The starting design is a nanobody of 117 residues that finds no reliable pose on its target, a probable chorismate pyruvate-lyase from Alcaligenaceae. All structures and effects on binding described here come from computed models of the complex, not from measurement.

Target sequence: MTDTHLAQNSWRSEVEPSFSEVEKYWLTRPGALTSGLRQVGDFSIEVLNEYIAYVKEDEASELNLKLNDIVWVREIVMSINAQQAVYARSLTSLEASKTIWKGIRALNTRPLADILYNDPAISRSRFETTKLTPPLSLSQSLRHYLKLPQGEFLARRSTFFQNDMGLMVNEVFLPGFWQALAKHAKTQQINF

Starting nanobody: QLQLVESGGGLVQAGGSLRLSCTASGSTFQLGWFRQGPGKEREFVASIDILVFETYYVDSVKGRFTISRDNAKNTLYLQMNSLKSEDTAVYYCAAKTTVGGKTRKHWGKGTRVTVSS

Predicted structure:
Amino acid sequence: MTDTHLAQNSWRSEVEPSFSEVEKYWLTRPGALTSGLRQVGDFSIEVLNEYIAYVKEDEASELNLKLNDIVWVREIVMSINAQQAVYARSLTSLEASKTIWKGIRALNTRPLADILYNDPAISRSRFETTKLTPPLSLSQSLRHYLKLPQGEFLARRSTFFQNDMGLMVNEVFLPGFWQALAKHAKTQQINF
Amino acid sequence: QLQLVESGGGLVQAGGSLRLSCTASGSTFQLGWFRQGPGKEREFVASIDILVFETYYVDSVKGRFTISRDNAKNTLYLQMNSLKSEDTAVYYCAAKTTVGGKTRKHWGKGTRVTVSS
Repeated sequence: MTDTHLAQNSWRSEVEPSFSEVEKYWLTRPGALTSGLRQVGDFSIEVLNEYIAYVKEDEASELNLKLNDIVWVREIVMSINAQQAVYARSLTSLEASKTIWKGIRALNTRPLADILYNDPAISRSRFETTKLTPPLSLSQSLRHYLKLPQGEFLARRSTFFQNDMGLMVNEVFLPGFWQALAKHAKTQQINF
Repeated sequence: QLQLVESGGGLVQAGGSLRLSCTASGSTFQLGWFRQGPGKEREFVASIDILVFETYYVDSVKGRFTISRDNAKNTLYLQMNSLKSEDTAVYYCAAKTTVGGKTRKHWGKGTRVTVSS
């Protein structure tokens, strides 16, 4: 059994029963995550990097790609009230990034949702979720950019398809997200 | 454009029950009930915030009123039990929305509840 097989087994198509109702909601909510984040507080996006790389083994099958295929990658952090809340890694094949998914290359600080709405030709896979730990490639990518405490983070992924070309979106809920959510709950009691 | 439509008000004897409904025509994560009694200012009754799965109640209704939401029907309910004469009021459905970073409150037209002794 390979490290890739073990990493693939960590992603689950069913939400773990131990997750709270709030965690299950955020891990599986449909539509653009950014619409929910804006309801929690003051929202902003920072682009961490955009680059070309070989596809990672634990990403390849969900994109219908093979080892050594080349992907275009966009990594961002979404902040709420100026605190880092969600890390996102989006990727598609290099060819798709120049054709069907070329909009990802022109987003700058706009959210990915801006290119996904109102197109009935785009389908979305079911969410896979995990408690993100090594050796998953997403955990390594995250910690390359962000200094975070030890421990697990809740993560979800799904793949959008158009003409059989996939665009995978990974989203990791950081400690700042849960802190912002708790602050939101307190503020709503006072301000509603 | 968010529209809120209340129903379920009426005349009821003290100790009785009513269930209010509010149908929303748009997406929102915060919905609630307010009421305005004769000669009084509008007061908060109950709310639900689906972002954190929490409900909130004014003290005078705790244990008697239950707020709930049917997400499939986009409908907010207020189950009112053990009604008292002081619960007599016009009940308003309320919602909060955020557009362009600005938060606004939206109100329904209200539904009248009269509790007789």

Numbering runs sequentially along each chain and follows no antibody scheme. Each variant is made from the incumbent, the best design so far, and compared with it.

K105M replaces the binder's Lys105, which has no assignable partner, with an uncharged chain of similar length. Predicted affinity is essentially unchanged. The complex remains undefined, and the starting design stays.

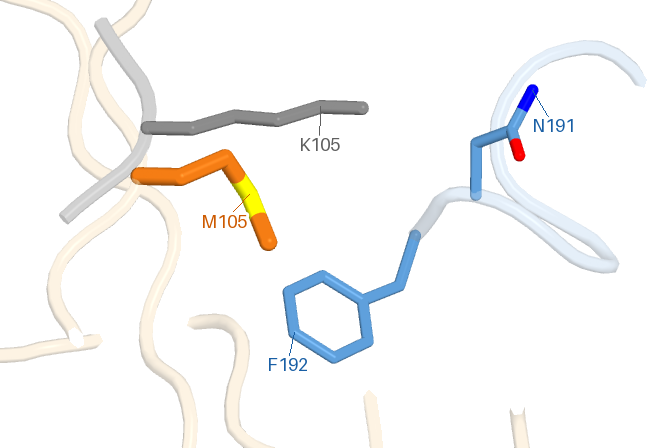
K105M beside target Asn191 and Phe192, with the old side chain in gray, the new one in orange and target residues in blue. Dashes in these pictures mark polar contacts in a single prediction; the text counts only contacts that most of the models share.

F53V shrinks the binder's Phe53, likewise without known contacts. Predicted affinity rises sharply, and the variant becomes the incumbent. A defined pose appears, with Val53 against the target's helical Glu21, Val22 and Tyr25. This surface probably accommodates a compact, branched hydrocarbon more easily than a phenyl ring.

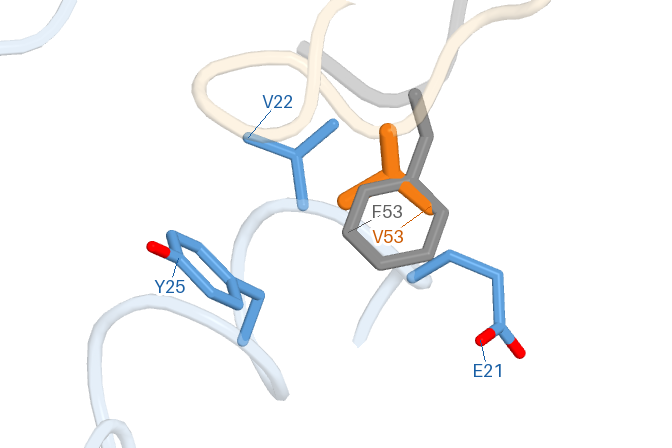
F53V with target Glu21, Val22 and Tyr25.

The binder's Thr103 has no consistent contact with the target, and T103I makes it nonpolar. No appreciable change in affinity is expected, so threonine stays. Ile103 only grazes target Gln188, which suggests a peripheral position.

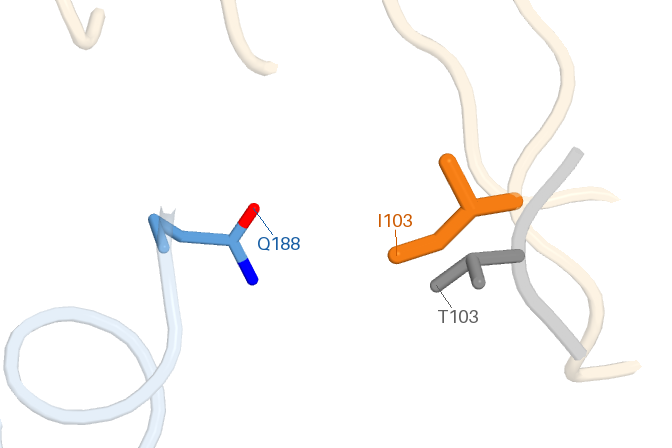
T103I with target Gln188.

L31F enlarges the binder's Leu31, another residue without a regular partner. Predicted affinity falls, and leucine is kept. Phe31 just reaches target Phe192, a contact that does not explain the loss.

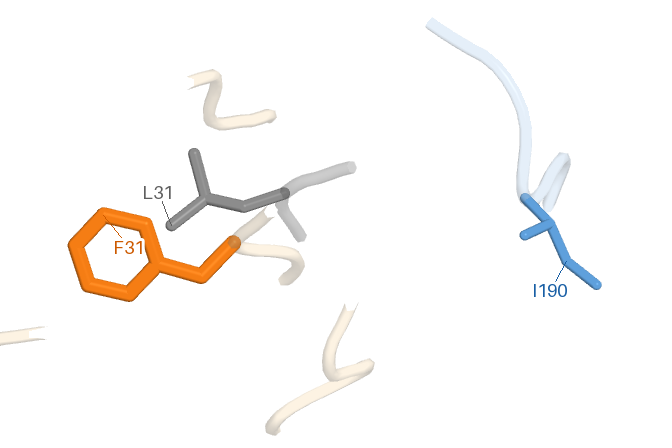
L31F with target Ile190.

L51W alters the binder's Leu51, which lies against target Trp26, Gln39 and His184 and makes a backbone hydrogen bond to Trp26. The substitution is expected to reduce affinity greatly and is dropped. No dependable pose survives, perhaps because an indole is too large for the space between these helical residues.

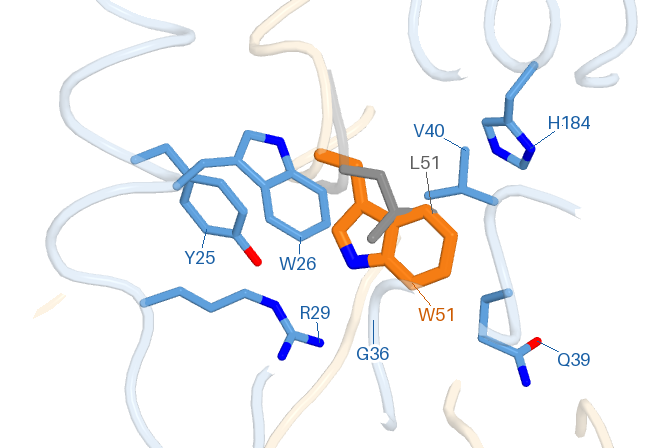
L51W amid target residues including Trp26, Gln39 and His184.

T97Y puts an aromatic ring in place of the binder's Thr97, which brushes target Gln39. Predicted affinity rises, and Tyr97 joins Val53 in the incumbent. Its own contact with Gln39 is still marginal, but binder Ser27 now meets that residue and Phe29 meets target His184 and Gln188, while Val53 leaves target Val22. The benefit may be indirect, through the positioning of a neighboring loop.

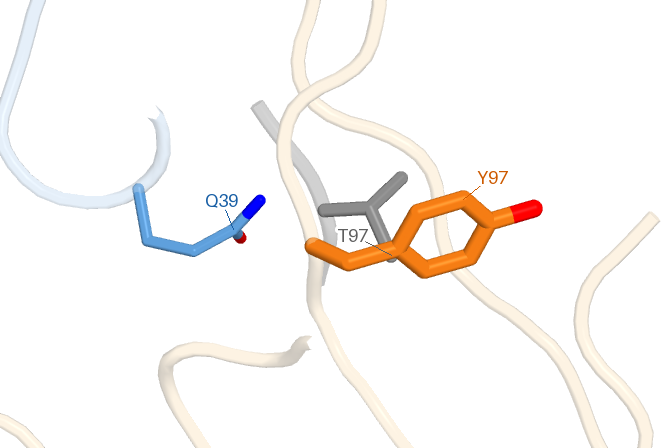
T97Y with target Gln39.

The binder's Ile50 rests on target Tyr25, and I50M makes it longer and more flexible. Predicted affinity holds level, leaving the incumbent in place. Met50 keeps the same partner, although binder Phe29 moves to target Arg29, Ser35 and Gly36. The tyrosine ring seems to accept either nonpolar chain.

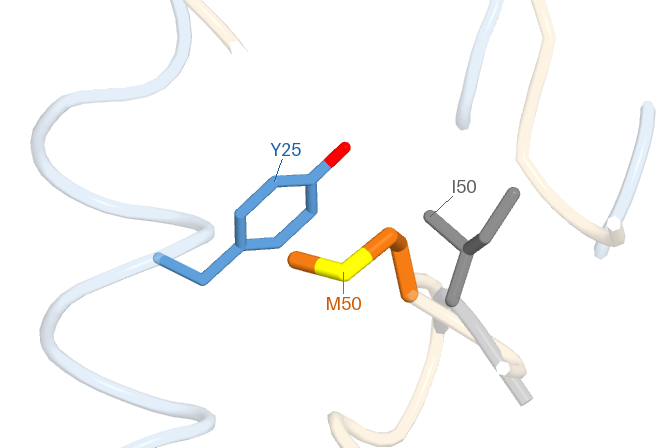
I50M with target Tyr25.

L51F places a phenyl ring at the binder's Leu51, now surrounded by target Trp26, Gln39, Val40 and His184. Predicted affinity falls steeply, so leucine remains. Phe51 retains these partners and the backbone hydrogen bond, and adds target Tyr25 and Leu181. Elsewhere, binder Ser27 loses target Gln39, and Gln30 loses its hydrogen bonds to the target backbone at Gln189 and Ile190. The extra bulk plausibly gains local contact at the expense of the overall fit.

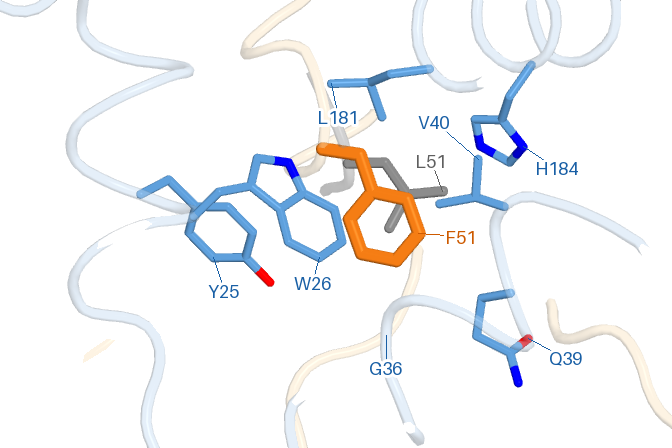
L51F amid target residues including Tyr25, Trp26, Val40 and Leu181.

F29N substitutes a small amide for the binder's Phe29, which leans on target His184 and Gln188. A large reduction in affinity is expected, and the variant is set aside. The pose becomes uncertain, suggesting that asparagine cannot supply the broad nonpolar face that helps seat this loop.

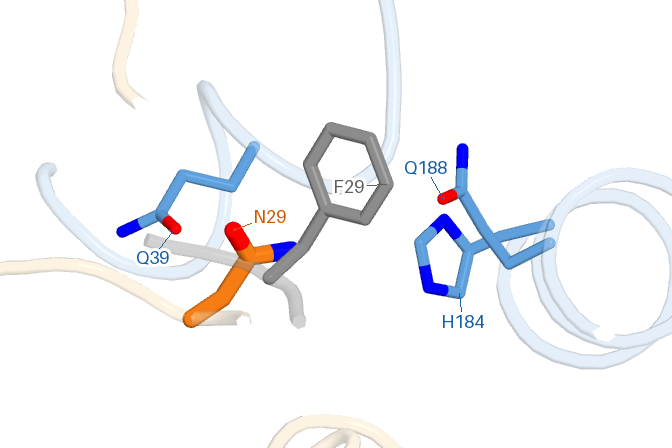
F29N with target Gln39, His184 and Gln188.

A95W and K96V together change two binder residues at target Phe192, which Ala95 skims and Lys96 lies against. Predicted affinity falls, and neither is retained. Val96 still meets Phe192, but Trp95 finds no lasting partner, and the nanobody shifts, losing the contacts of its Ser27 and Phe29 with target Gln39, His184 and Gln188. That displacement may account for the loss, though it cannot be assigned to either substitution alone.

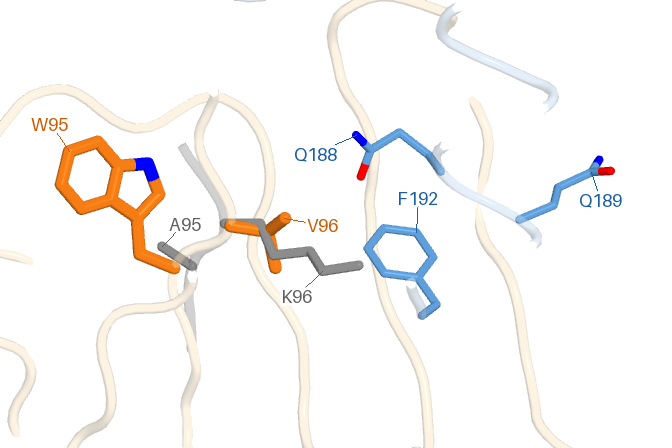
A95W and K96V with target Gln188, Gln189 and Phe192.

Y56V and T98R also come as a pair. The binder's Tyr56 contacts target Ile190, while Thr98 sits against target Gln39 and forms a backbone hydrogen bond to it. The pair is expected to enhance affinity, and both enter the incumbent. Those contacts persist, and Arg98 also reaches target Gly41. Binder Gln30, Ser47 and Asp49 gain packing around target Ile190 and Phe192, although some hydrogen bonds to the backbone there disappear. Arginine's reach could help, as could a closer approach allowed by valine, but their effects are not separated.

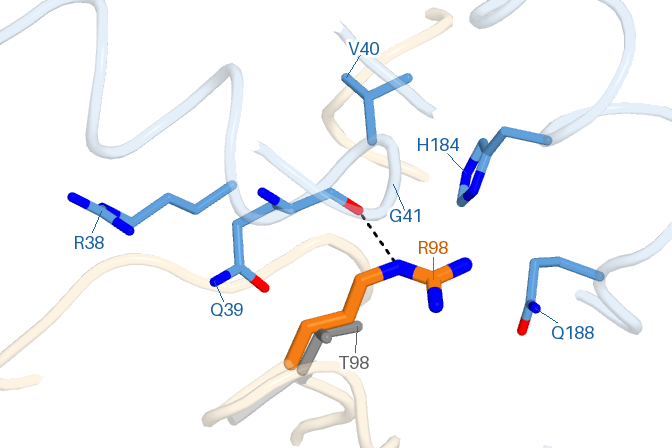
T98R with target residues including Gln39, Val40 and Gly41.

F29R with K96Y puts a charge where the binder's Phe29 meets target His184 and Gln188, and a ring where Lys96 meets target Phe192. Predicted affinity falls far below that of the incumbent, which stands. No clear pose remains. Removal of the Phe29 ring would fit the result of F29N, but Tyr96 may contribute too.

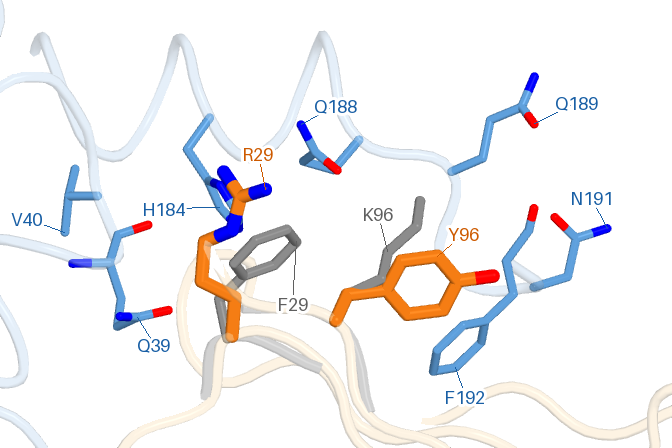
F29R and K96Y laid onto the incumbent's pose, with target residues including His184, Gln188 and Phe192.

L51K brings a positive charge to the binder's Leu51, among target Trp26, Gln39, Val40 and His184. It is expected to reduce affinity severely and is discarded. The complex loses its definition, probably because this largely nonpolar site offers little compensation for stripping water from an ammonium group.

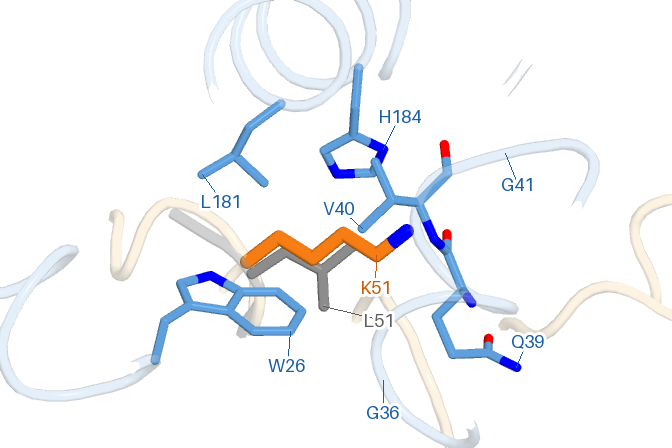
L51K laid onto the incumbent's pose, with target residues including Trp26, Val40 and His184.

Q30L removes the amide of the binder's Gln30, which hydrogen-bonds to the backbone of target Gln189 and touches Ile190 and Phe192. Predicted affinity scarcely moves, and glutamine stays. Leu30 preserves the packing without the bond. Binder Lys96 gains a hydrogen bond to the backbone of target Asn191, while binder Phe44 and Ser47 lose contacts along the same terminal segment. The polar interactions here appear interchangeable.

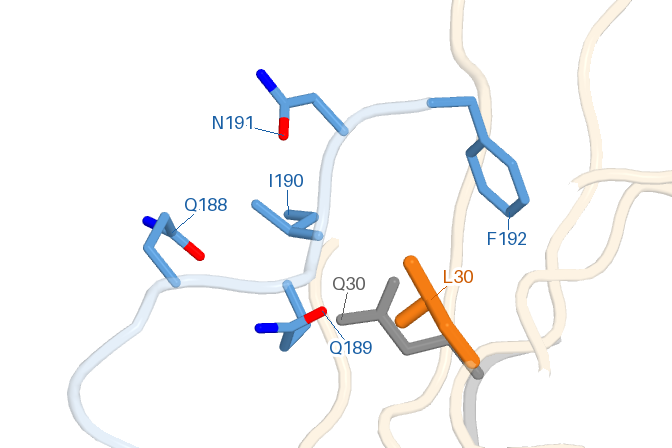
Q30L with target residues Gln188 through Phe192.

K96T shortens the binder's Lys96, which lies on target Phe192. Predicted affinity falls heavily, and lysine is retained. Thr96 makes no persistent contact, and binder Gln30, Phe44 and Ser47 lose interactions with target Gln189, Asn191 and Ile190, respectively. Since Q30L tolerates those same losses, the likelier cause is the removal of lysine's long, unbranched chain, which can lie along an aromatic ring.

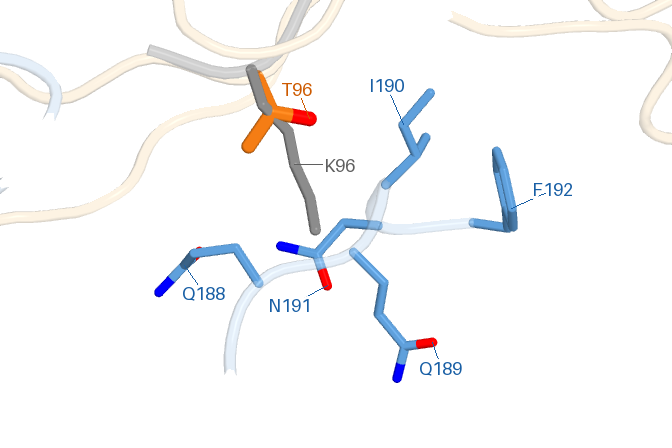
K96T with target residues Gln188 through Phe192.

S47L enlarges the binder's Ser47, which hydrogen-bonds to the backbone of target Ile190 and contacts Phe192. Affinity is expected to stay about the same, and the incumbent is unchanged. Leu47 lies against both residues, and binder Gln30 and Lys96 form new hydrogen bonds to the target backbone, which may offset the bond given up.

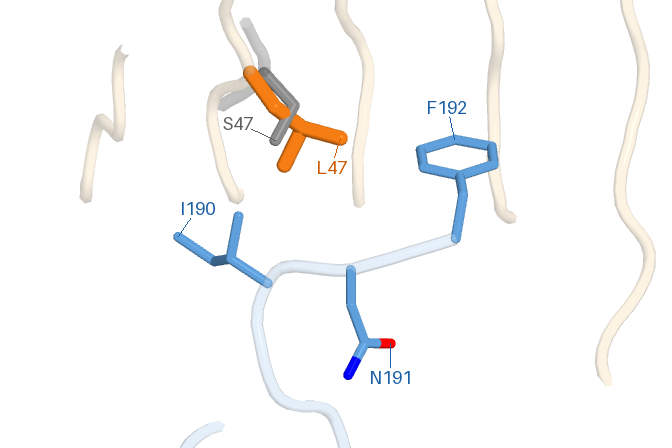
S47L with target Ile190, Asn191 and Phe192.

The best design overall carries F53V, Y56V, T97Y and T98R. Its interface is modelled with confidence, and its predicted affinity is far above that of the start.

Final nanobody: QLQLVESGGGLVQAGGSLRLSCTASGSTFQLGWFRQGPGKEREFVASIDILVVETVYVDSVKGRFTISRDNAKNTLYLQMNSLKSEDTAVYYCAAKYRVGGKTRKHWGKGTRVTVSS

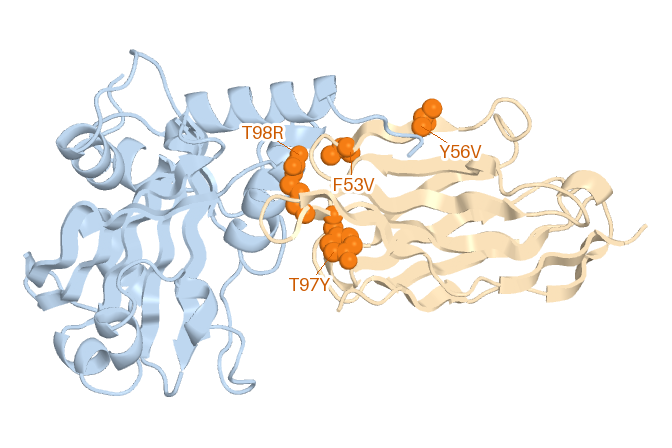
The final complex, with the target in pale blue, the binder in pale orange and side chains that differ from the start as orange spheres.

The predictions favor a binder that fits compact nonpolar side chains against the target's helices while holding its C-terminal tail. On the helices, binder position 53 is better served by valine than phenylalanine beside target Glu21, Val22 and Tyr25. Position 51 calls for leucine among target Trp26, Gln39, Val40 and His184, and position 29 for a phenyl ring against target His184 and Gln188. Tyrosine is preferred at 97, apparently for indirect reasons, and binder Arg98, at target Gln39 and Gly41, is supported only together with Val56, at target Ile190.

Along the tail, the models favor a long lysine at binder position 96 against target Phe192, whereas positions 30 and 47 accept either their polar residues or leucine. They disfavor aromatic bulk or a positive charge at 51, a small polar residue at 29 or 96, and phenylalanine at 31. Added hydrophobic surface brings no predicted gain unless its shape suits the site.